A cysteine, set in a loop between a proline and a serine, marks the binding site on this Crp/Fnr family transcriptional regulator from Leptolyngbya. Beside it, a helix displays leucines and a methionine among polar side chains.

Target sequence: MMIQTILLIEDHAALRANLAEMLELEGYRVIEAEDGSSGIKLATEERPNLIVSDFELPIFDGFDVLRLLRQNLETMNIPILFLTGAVENNDRLKILKDRGEKYLSKPCSLSKVLAEIRECLS

Starting sequence of the 69-residue minibinder: MNAEAEAIYRELLRKIEEVKQRPDSPRSEKLLELLREAAEEARHTKDPREARRLYLWFLVLFDFFPESR

Folding the sequences together gives this model.
Amino acid sequence: MMIQTILLIEDHAALRANLAEMLELEGYRVIEAEDGSSGIKLATEERPNLIVSDFELPIFDGFDVLRLLRQNLETMNIPILFLTGAVENNDRLKILKDRGEKYLSKPCSLSKVLAEIRECLS
Amino acid sequence: MNAEAEAIYRELLRKIEEVKQRPDSPRSEKLLELLREAAEEARHTKDPREARRLYLWFLVLFDFFPESR
């Protein structure tokens, strides 16, 4: 059986570790990145099946990550799921929705985040 | 319920009490709803990995929202 690989972009070390272990227990291989720029480099090098990224990243936010990944032929088709603490009515999240990009607002249930991940990978 | 799942269940119950001490808010109410659901799942799961996944996800939610303390 093919193990699917998730690139996780999250700048908060404890959150990154907890989320990575949770995804590994679900059966995924996880590649961790602590910022947007290293995430883009790893996406190009490792070609993950899905990118799960915090939207609120320092210096290099989720829009910057999205733009650069979509400009590169090697990564433009990798699905992205953004995780955000912002409320649904945030103007930036509305732009994501209008572009057809996937995001989840926290707090949300484990079953919901896992279902979205599976949908992105299907 | 195995020992790890029971420990996780007890910790989730403790966190529920912590959130209940906060002023009411839509975010606190949603977090409380999710915590109660997670605790019920942990109480019934036969798989300690499922209980640990629930706990790790809760830590992601709890640490991300400092209002939850």
């Amino acid at each position: 059986m093919m193990i699917q690989t998730i690139l996780l972009i999250e700048d908060h070390a404890a959150l990154r570790a907890n989320l990575a272990e949770m995804l590994e227990l679900e059966g995924y291989r996880v590649i961790e990145a602590e910022d947007g720029s290293s995430g883009i480099k790893l996406a190009t090098e490792e070609r993950p099946n899905l990118i799960v990224s915090d939207f609120e990243l320092p210096i290099f936010d989720g829009f910057d990550v999205l733009r650069l990944l979509r400009q590169n032929l090697e990564t433009m088709n990798i699905p992205i799921l953004f995780l955000t603490g912002a409320v649904e009515n945030n103007d930036r999240l509305k732009i994501l929705k209008d572009r057809g990009e996937k995001y989840l607002s926290k707090p949300c249930s484990l079953s919901k985040v896992l279902a979205e991940i599976r949908e992105c990978l299907s | 319920m195995n020992a790890e799942a029971e420990a996780i269940y007890r910790e989730l119950l403790r966190k529920i009490e912590e959130v209940k001490q906060r002023p009411d808010s839509p975010r606190s109410e949603k977090l409380l709803e999710l915590l109660r659901e997670a605790a019920e799942e942990a109480r019934h799961t036969k798989d300690p990995r499922e209980a640990r996944r629930l706990y790790l996800w809760f830590l992601v939610l709890f640490d991300f929202f400092p209002e939850s303390r």

All structures and outcomes here are computed predictions, and none has been tested at the bench. The binder's third helix lies along the target helix from Leu15 to Glu26, with binder Trp57 reaching across to target Cys108. Its second helix meets the target loop around Pro107. Each candidate alters the baseline, the best design so far, and is compared with it.

The first candidate is K30S+F64W. Binder Lys30 rests on target Pro107, and binder Phe64 on target Leu15 and Lys106. Predicted affinity is higher, and both changes enter the baseline. Ser30 only grazes the proline, while Trp64 keeps the old contacts and adds target Leu83, Pro107 and Cys108. The larger ring probably fills the space between helix and loop better, although neither change is tested alone.

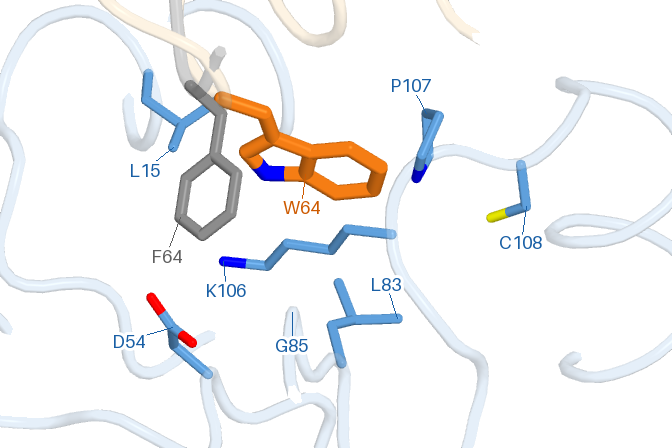
F64W near target Leu15, Leu83, Lys106, Pro107 and Cys108, with the old side chain gray, the new one orange and target residues blue. Dashes in these pictures mark polar contacts in a single prediction; the text counts only contacts that most of the models share.

In L34A+R53I, binder Leu34 starts against target Pro107, Cys108 and Ser109, while binder Arg53 lies over target Met22, Leu25 and Glu26, forming a salt bridge with the last. The pair is predicted to boost binding greatly and is carried forward. Ile53 covers the same residues without the bridge, and Ala34 touches only Ser109. Binder Leu31 now reaches Pro107, and binder Glu37 hydrogen-bonds to target Ser109 and the Ser111 backbone. Smaller side chains may let the second helix settle closer.

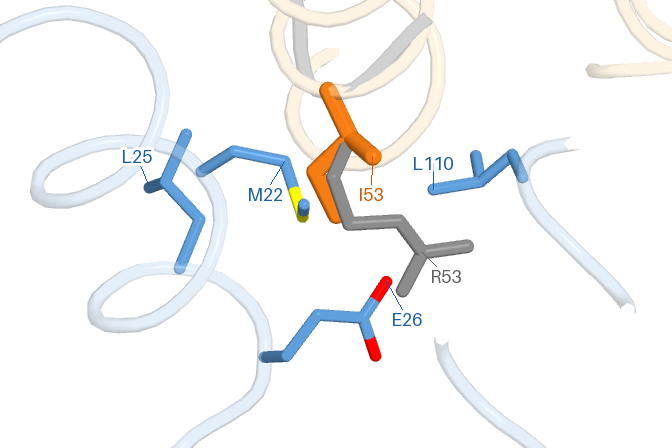
R53I beside target Met22, Leu25, Glu26 and Leu110.

Next comes L56N+L59N. Binder Leu56 contacts target Asn18, Glu21 and Met22, and binder Leu59 also leans on Asn18. Predicted affinity is much lower, so the baseline stands. No reliable binding arrangement emerges. Removing both leucines may cost too much nonpolar surface in this design, but there are no contacts to confirm that.

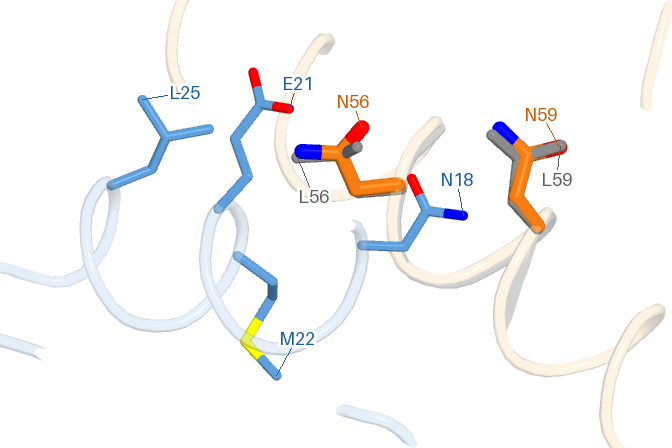
L56N+L59N with target Asn18, Glu21, Met22 and Leu25.

D63I replaces a binder aspartate that sits against target Leu15. This single change is expected to help, and it joins the baseline. Ile63 retains Leu15 and extends to target His12 and Ala14. A branched hydrocarbon plausibly suits this largely nonpolar patch better than a carboxylate, which is costly to shield from water.

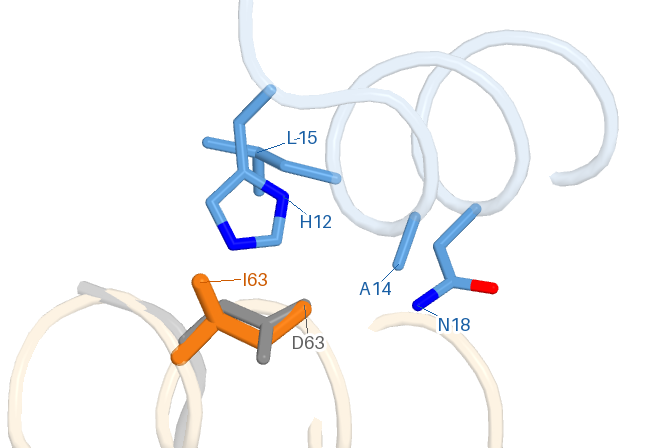
D63I facing target His12, Ala14, Leu15 and Asn18.

E37R reverses the charge of binder Glu37, which hydrogen-bonds to target Ser109 and Ser111, including the latter's backbone. It is predicted to diminish binding sharply and is discarded. Arg37 finds no lasting partner, and binder Ser30, Leu31 and Ala34 lose their hold on the target loop. Glutamate can accept hydrogen bonds from hydroxyls and backbone amides, whereas arginine is a donor, so the glutamate appears to anchor the second helix.

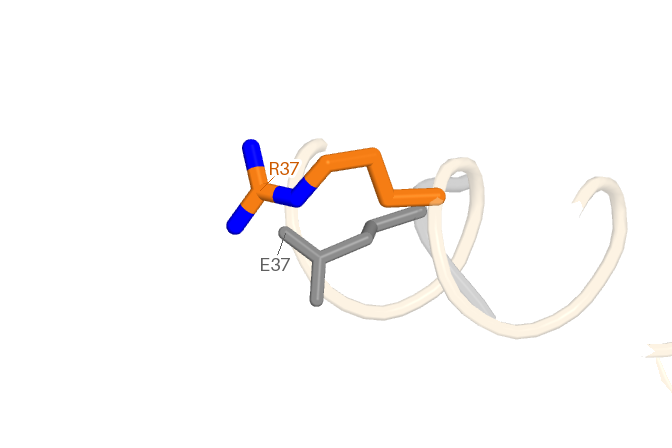
E37R, with the old binder laid onto the new pose and no target residue near enough to draw.

L31E+I53N alters binder Leu31, which touches target Pro107, and binder Ile53, which covers target Leu25 and Glu26. Predicted affinity falls far below that of the baseline, which is retained. The candidate cannot be placed on the target with confidence. Polar groups probably make poor partners for the proline ring and the leucine, though either change could be responsible.

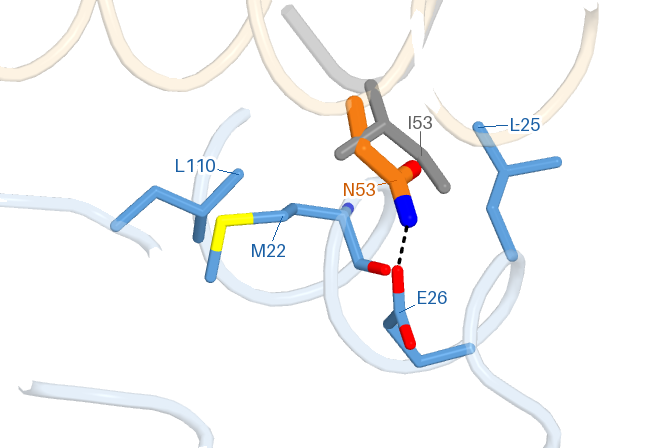
I53N near target Met22, Leu25, Glu26 and Leu110.

R27E+L56N+L59N combines the earlier asparagine pair with a change at binder Arg27, which contacts target Val87. The two leucines again start on target Asn18, with Leu56 also on Glu21 and Met22. Predicted affinity is about the same, and the baseline is kept. Glu27 only brushes Val87 and target Pro107. Both asparagines hydrogen-bond to Asn18, and Asn56 also to Glu21, perhaps offsetting the lost nonpolar surface. Either R27E or the Ile63 acquired since could explain why the pair is now tolerated.

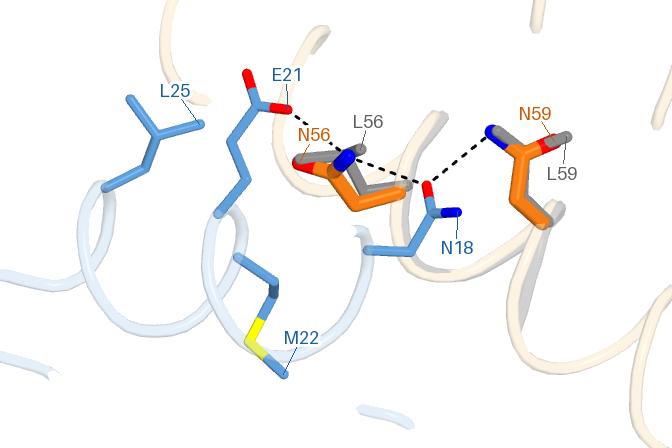
The L56N+L59N changes alongside target Asn18, Glu21, Met22 and Leu25.

R27E+L56N leaves Leu59 in place, changing only the arginine on target Val87 and the leucine on target Asn18, Glu21 and Met22. This combination is expected to hurt and is set aside. Glu27 again makes only glancing contact, while Asn56 touches Glu21 and Met22 without hydrogen bonds. The previous candidate differs only by L59N, suggesting that Asn59 is useful in this setting.

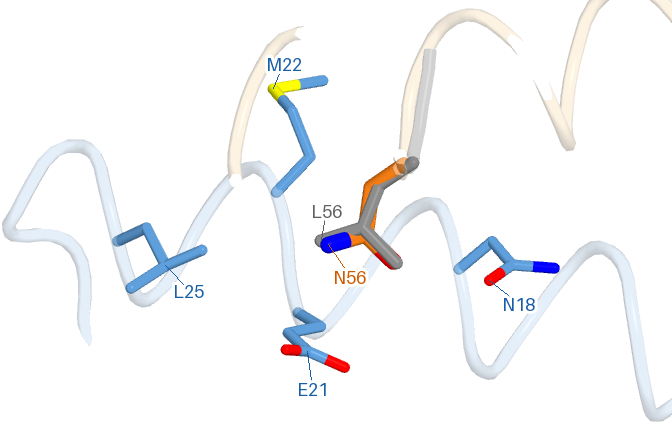
L56N with target Asn18, Glu21, Met22 and Leu25.

In K15L+L56N, the same change over target Asn18, Glu21 and Met22 accompanies one at binder Lys15, a first-helix residue with no regular target contact. Predicted binding is essentially unchanged, so neither is adopted. The new leucine stays off the interface, and Asn56 keeps all the old neighbors but forms no hydrogen bond. Its similar size may let it stand in for leucine here.

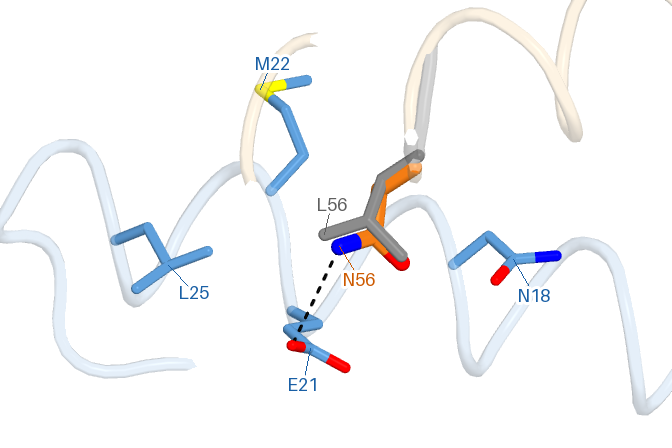
L56N against target Asn18, Glu21, Met22 and Leu25.

L56N+F65A changes that leucine on the target helix together with binder Phe65, a loop residue resting on target Pro107. The candidate is predicted to diminish binding and is dropped. Ala65 makes no persistent contact, and Asn56 touches Glu21 and Met22 but no longer Asn18. Thinner packing at both places may contribute.

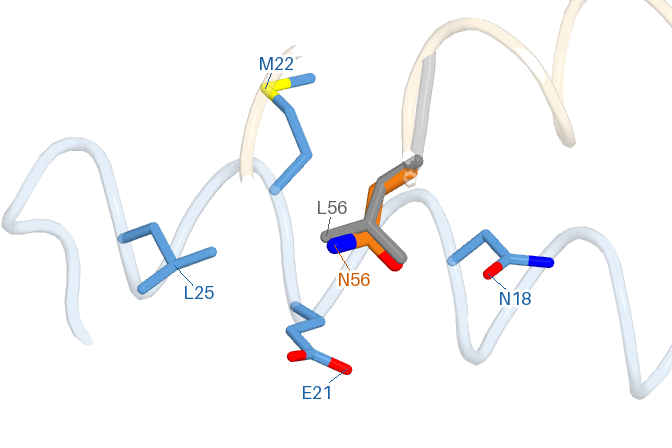
L56N beside target Asn18, Glu21, Met22 and Leu25.

R27E+L59N+F62Q involves binder Arg27 on target Val87, binder Leu59 on target Asn18, and binder Phe62, which has no stable target partner. Predicted affinity rises, making this the new baseline. Asn59 hydrogen-bonds to Asn18, which binder Val60 now also contacts. Glu27 skims Val87 and Pro107, and Gln62 remains uninvolved. Pairing two amides while keeping Leu56 is a plausible reason, but the gain belongs to the three changes together.

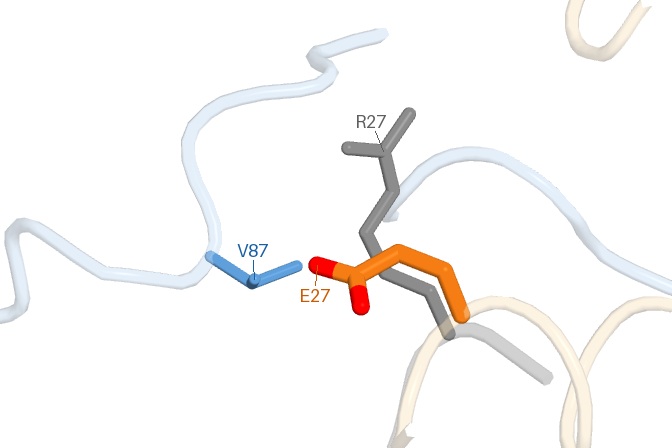
R27E next to target Val87.

With R43K+L56N, binder Arg43 starts clear of the target, and binder Leu56 still spans target Asn18, Glu21 and Met22. The pair is expected to make little difference and is not retained. Lys43 also stays clear, while Asn56 preserves the leucine's contacts and hydrogen-bonds to Asn18. That bond may roughly repay the loss of hydrophobic packing.

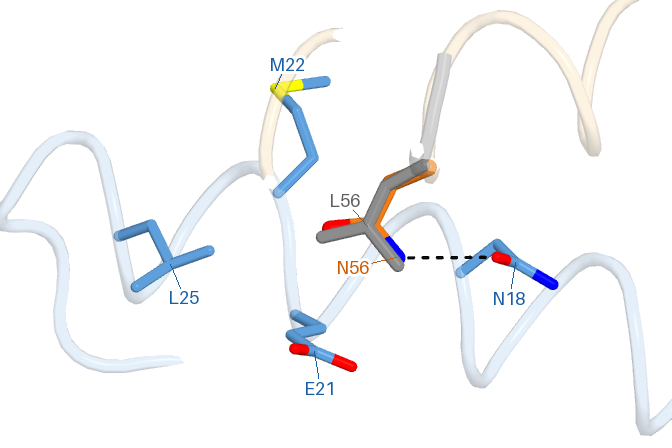
L56N near target Asn18, Glu21, Met22 and Leu25.

L12T+L56N+S68L adds two changes to that replacement on the target helix, at binder Leu12 and Ser68, neither of which steadily touches the target. Predicted affinity is lower, leaving the baseline in place. Asn56 hydrogen-bonds to both Asn18 and Glu21, and the other new residues remain out of contact. The interface does not explain the decline, which could reflect an effect on the binder's own fold.

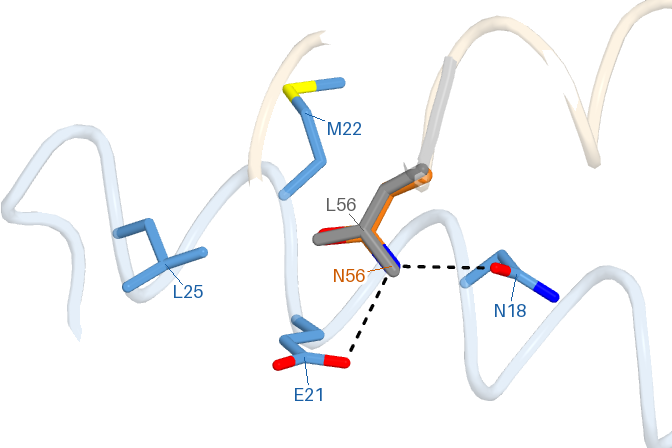
L56N shown with target Asn18, Glu21, Met22 and Leu25.

E27D+I53Y+W64Y alters binder Glu27, at the fringe of target Val87 and Pro107, and binder Ile53, on target Leu25 and Glu26. It also replaces binder Trp64, lodged among target Leu15, Leu83 and Lys106 through Cys108. The set is expected to hurt badly and is rejected. No dependable model of the complex results. Tyrosine might be too bulky at 53 or fill the space poorly at 64, but the effects cannot be separated.

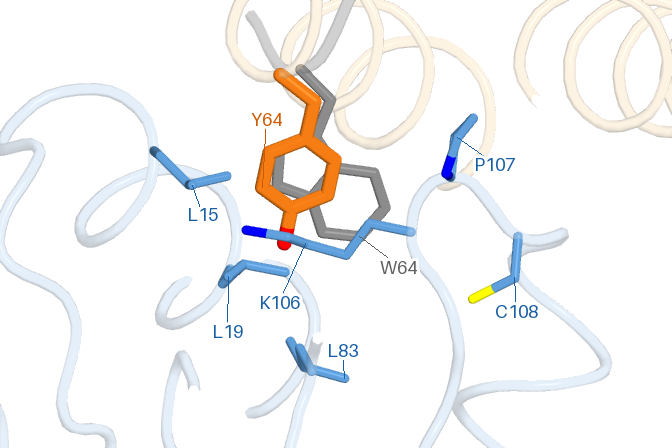
W64Y among target Leu15, Leu19, Leu83, Lys106, Pro107 and Cys108.

R14A+S28G+F65A shortens binder Arg14 and Ser28, both without lasting target contacts, and binder Phe65, which lies on target Lys106 and Pro107. Predicted affinity holds about level, and the baseline stays. Ala14 and Gly28 of the binder remain off the interface, and Ala65 scarcely reaches Pro107. The phenyl ring thus seems dispensable here, so it may not alone account for the earlier decline with L56N+F65A.

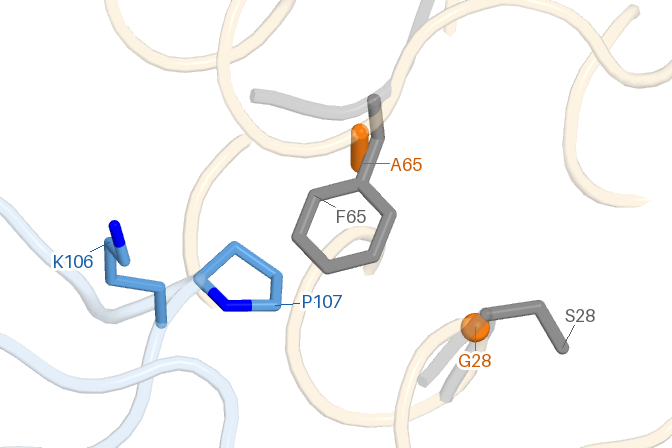
F65A and S28G, with target Lys106 and Pro107.

In E27F+W57V, binder Glu27 starts at the edge of target Val87 and Pro107, while binder Trp57 sits among target Leu19, Met22, Cys108, Ser109, Leu110 and Val113. The changes are predicted to diminish binding severely and are not kept. The binder has no trustworthy position on the target. Valine would probably leave much of the tryptophan's pocket empty, although E27F may also contribute.

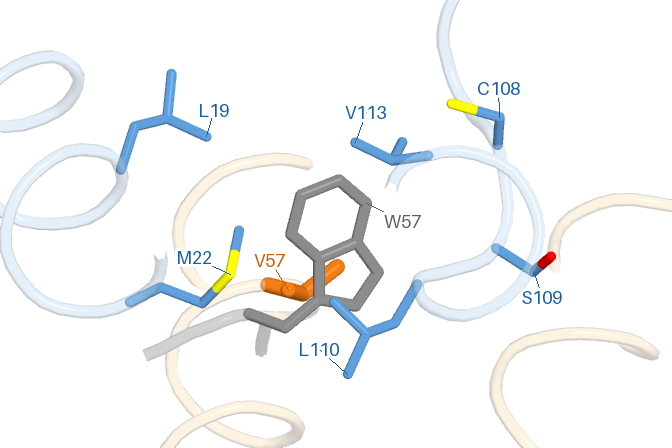
W57V laid onto the baseline's pose, with target Leu19, Met22, Cys108, Ser109, Leu110 and Val113.

The best design overall carries R27E+K30S+L34A+R53I+L59N+F62Q+D63I+F64W. Its predicted affinity is far higher than that of the starting binder, and its interface is modelled with confidence.

Final sequence: MNAEAEAIYRELLRKIEEVKQRPDSPESESLLEALREAAEEARHTKDPREARILYLWFNVLQIWFPESR

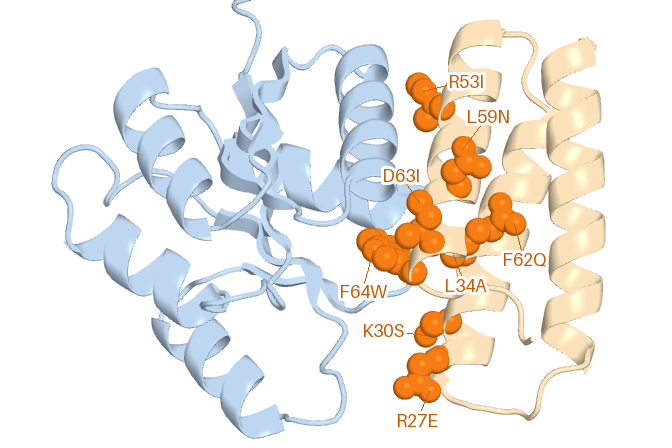
The whole final complex, with the target pale blue, the binder pale orange and side chains that differ from the start as orange spheres.

The predictions favor a binder that fills the space between the target's helix and its Cys108 loop with large aromatic side chains. Binder Trp57 sits by target Leu19, Met22 and Leu110, and binder Trp64 by target Leu15 and Leu83, with Val60 between them. Branched nonpolar residues suit the flanks: Ile53 on target Leu25, Ile63 on target Ala14 and Leu15, and Leu31 on target Pro107. Position 34 is small in the favored design.

Among polar contacts, the clearest predicted need is an acceptor such as glutamate at binder position 37, facing target Ser109 and Ser111. Binder Asn59 pairs with target Asn18, and binder Arg52 forms a salt bridge with target Glu21. Leucine remains the safer choice at 56, since no candidate with asparagine there surpasses its baseline, even with added hydrogen bonds. The predictions argue against arginine at 37 and, on the less direct evidence of combined changes, against shrinking Trp57, placing polar residues at 31 and 53, or putting tyrosines at 53 and 64.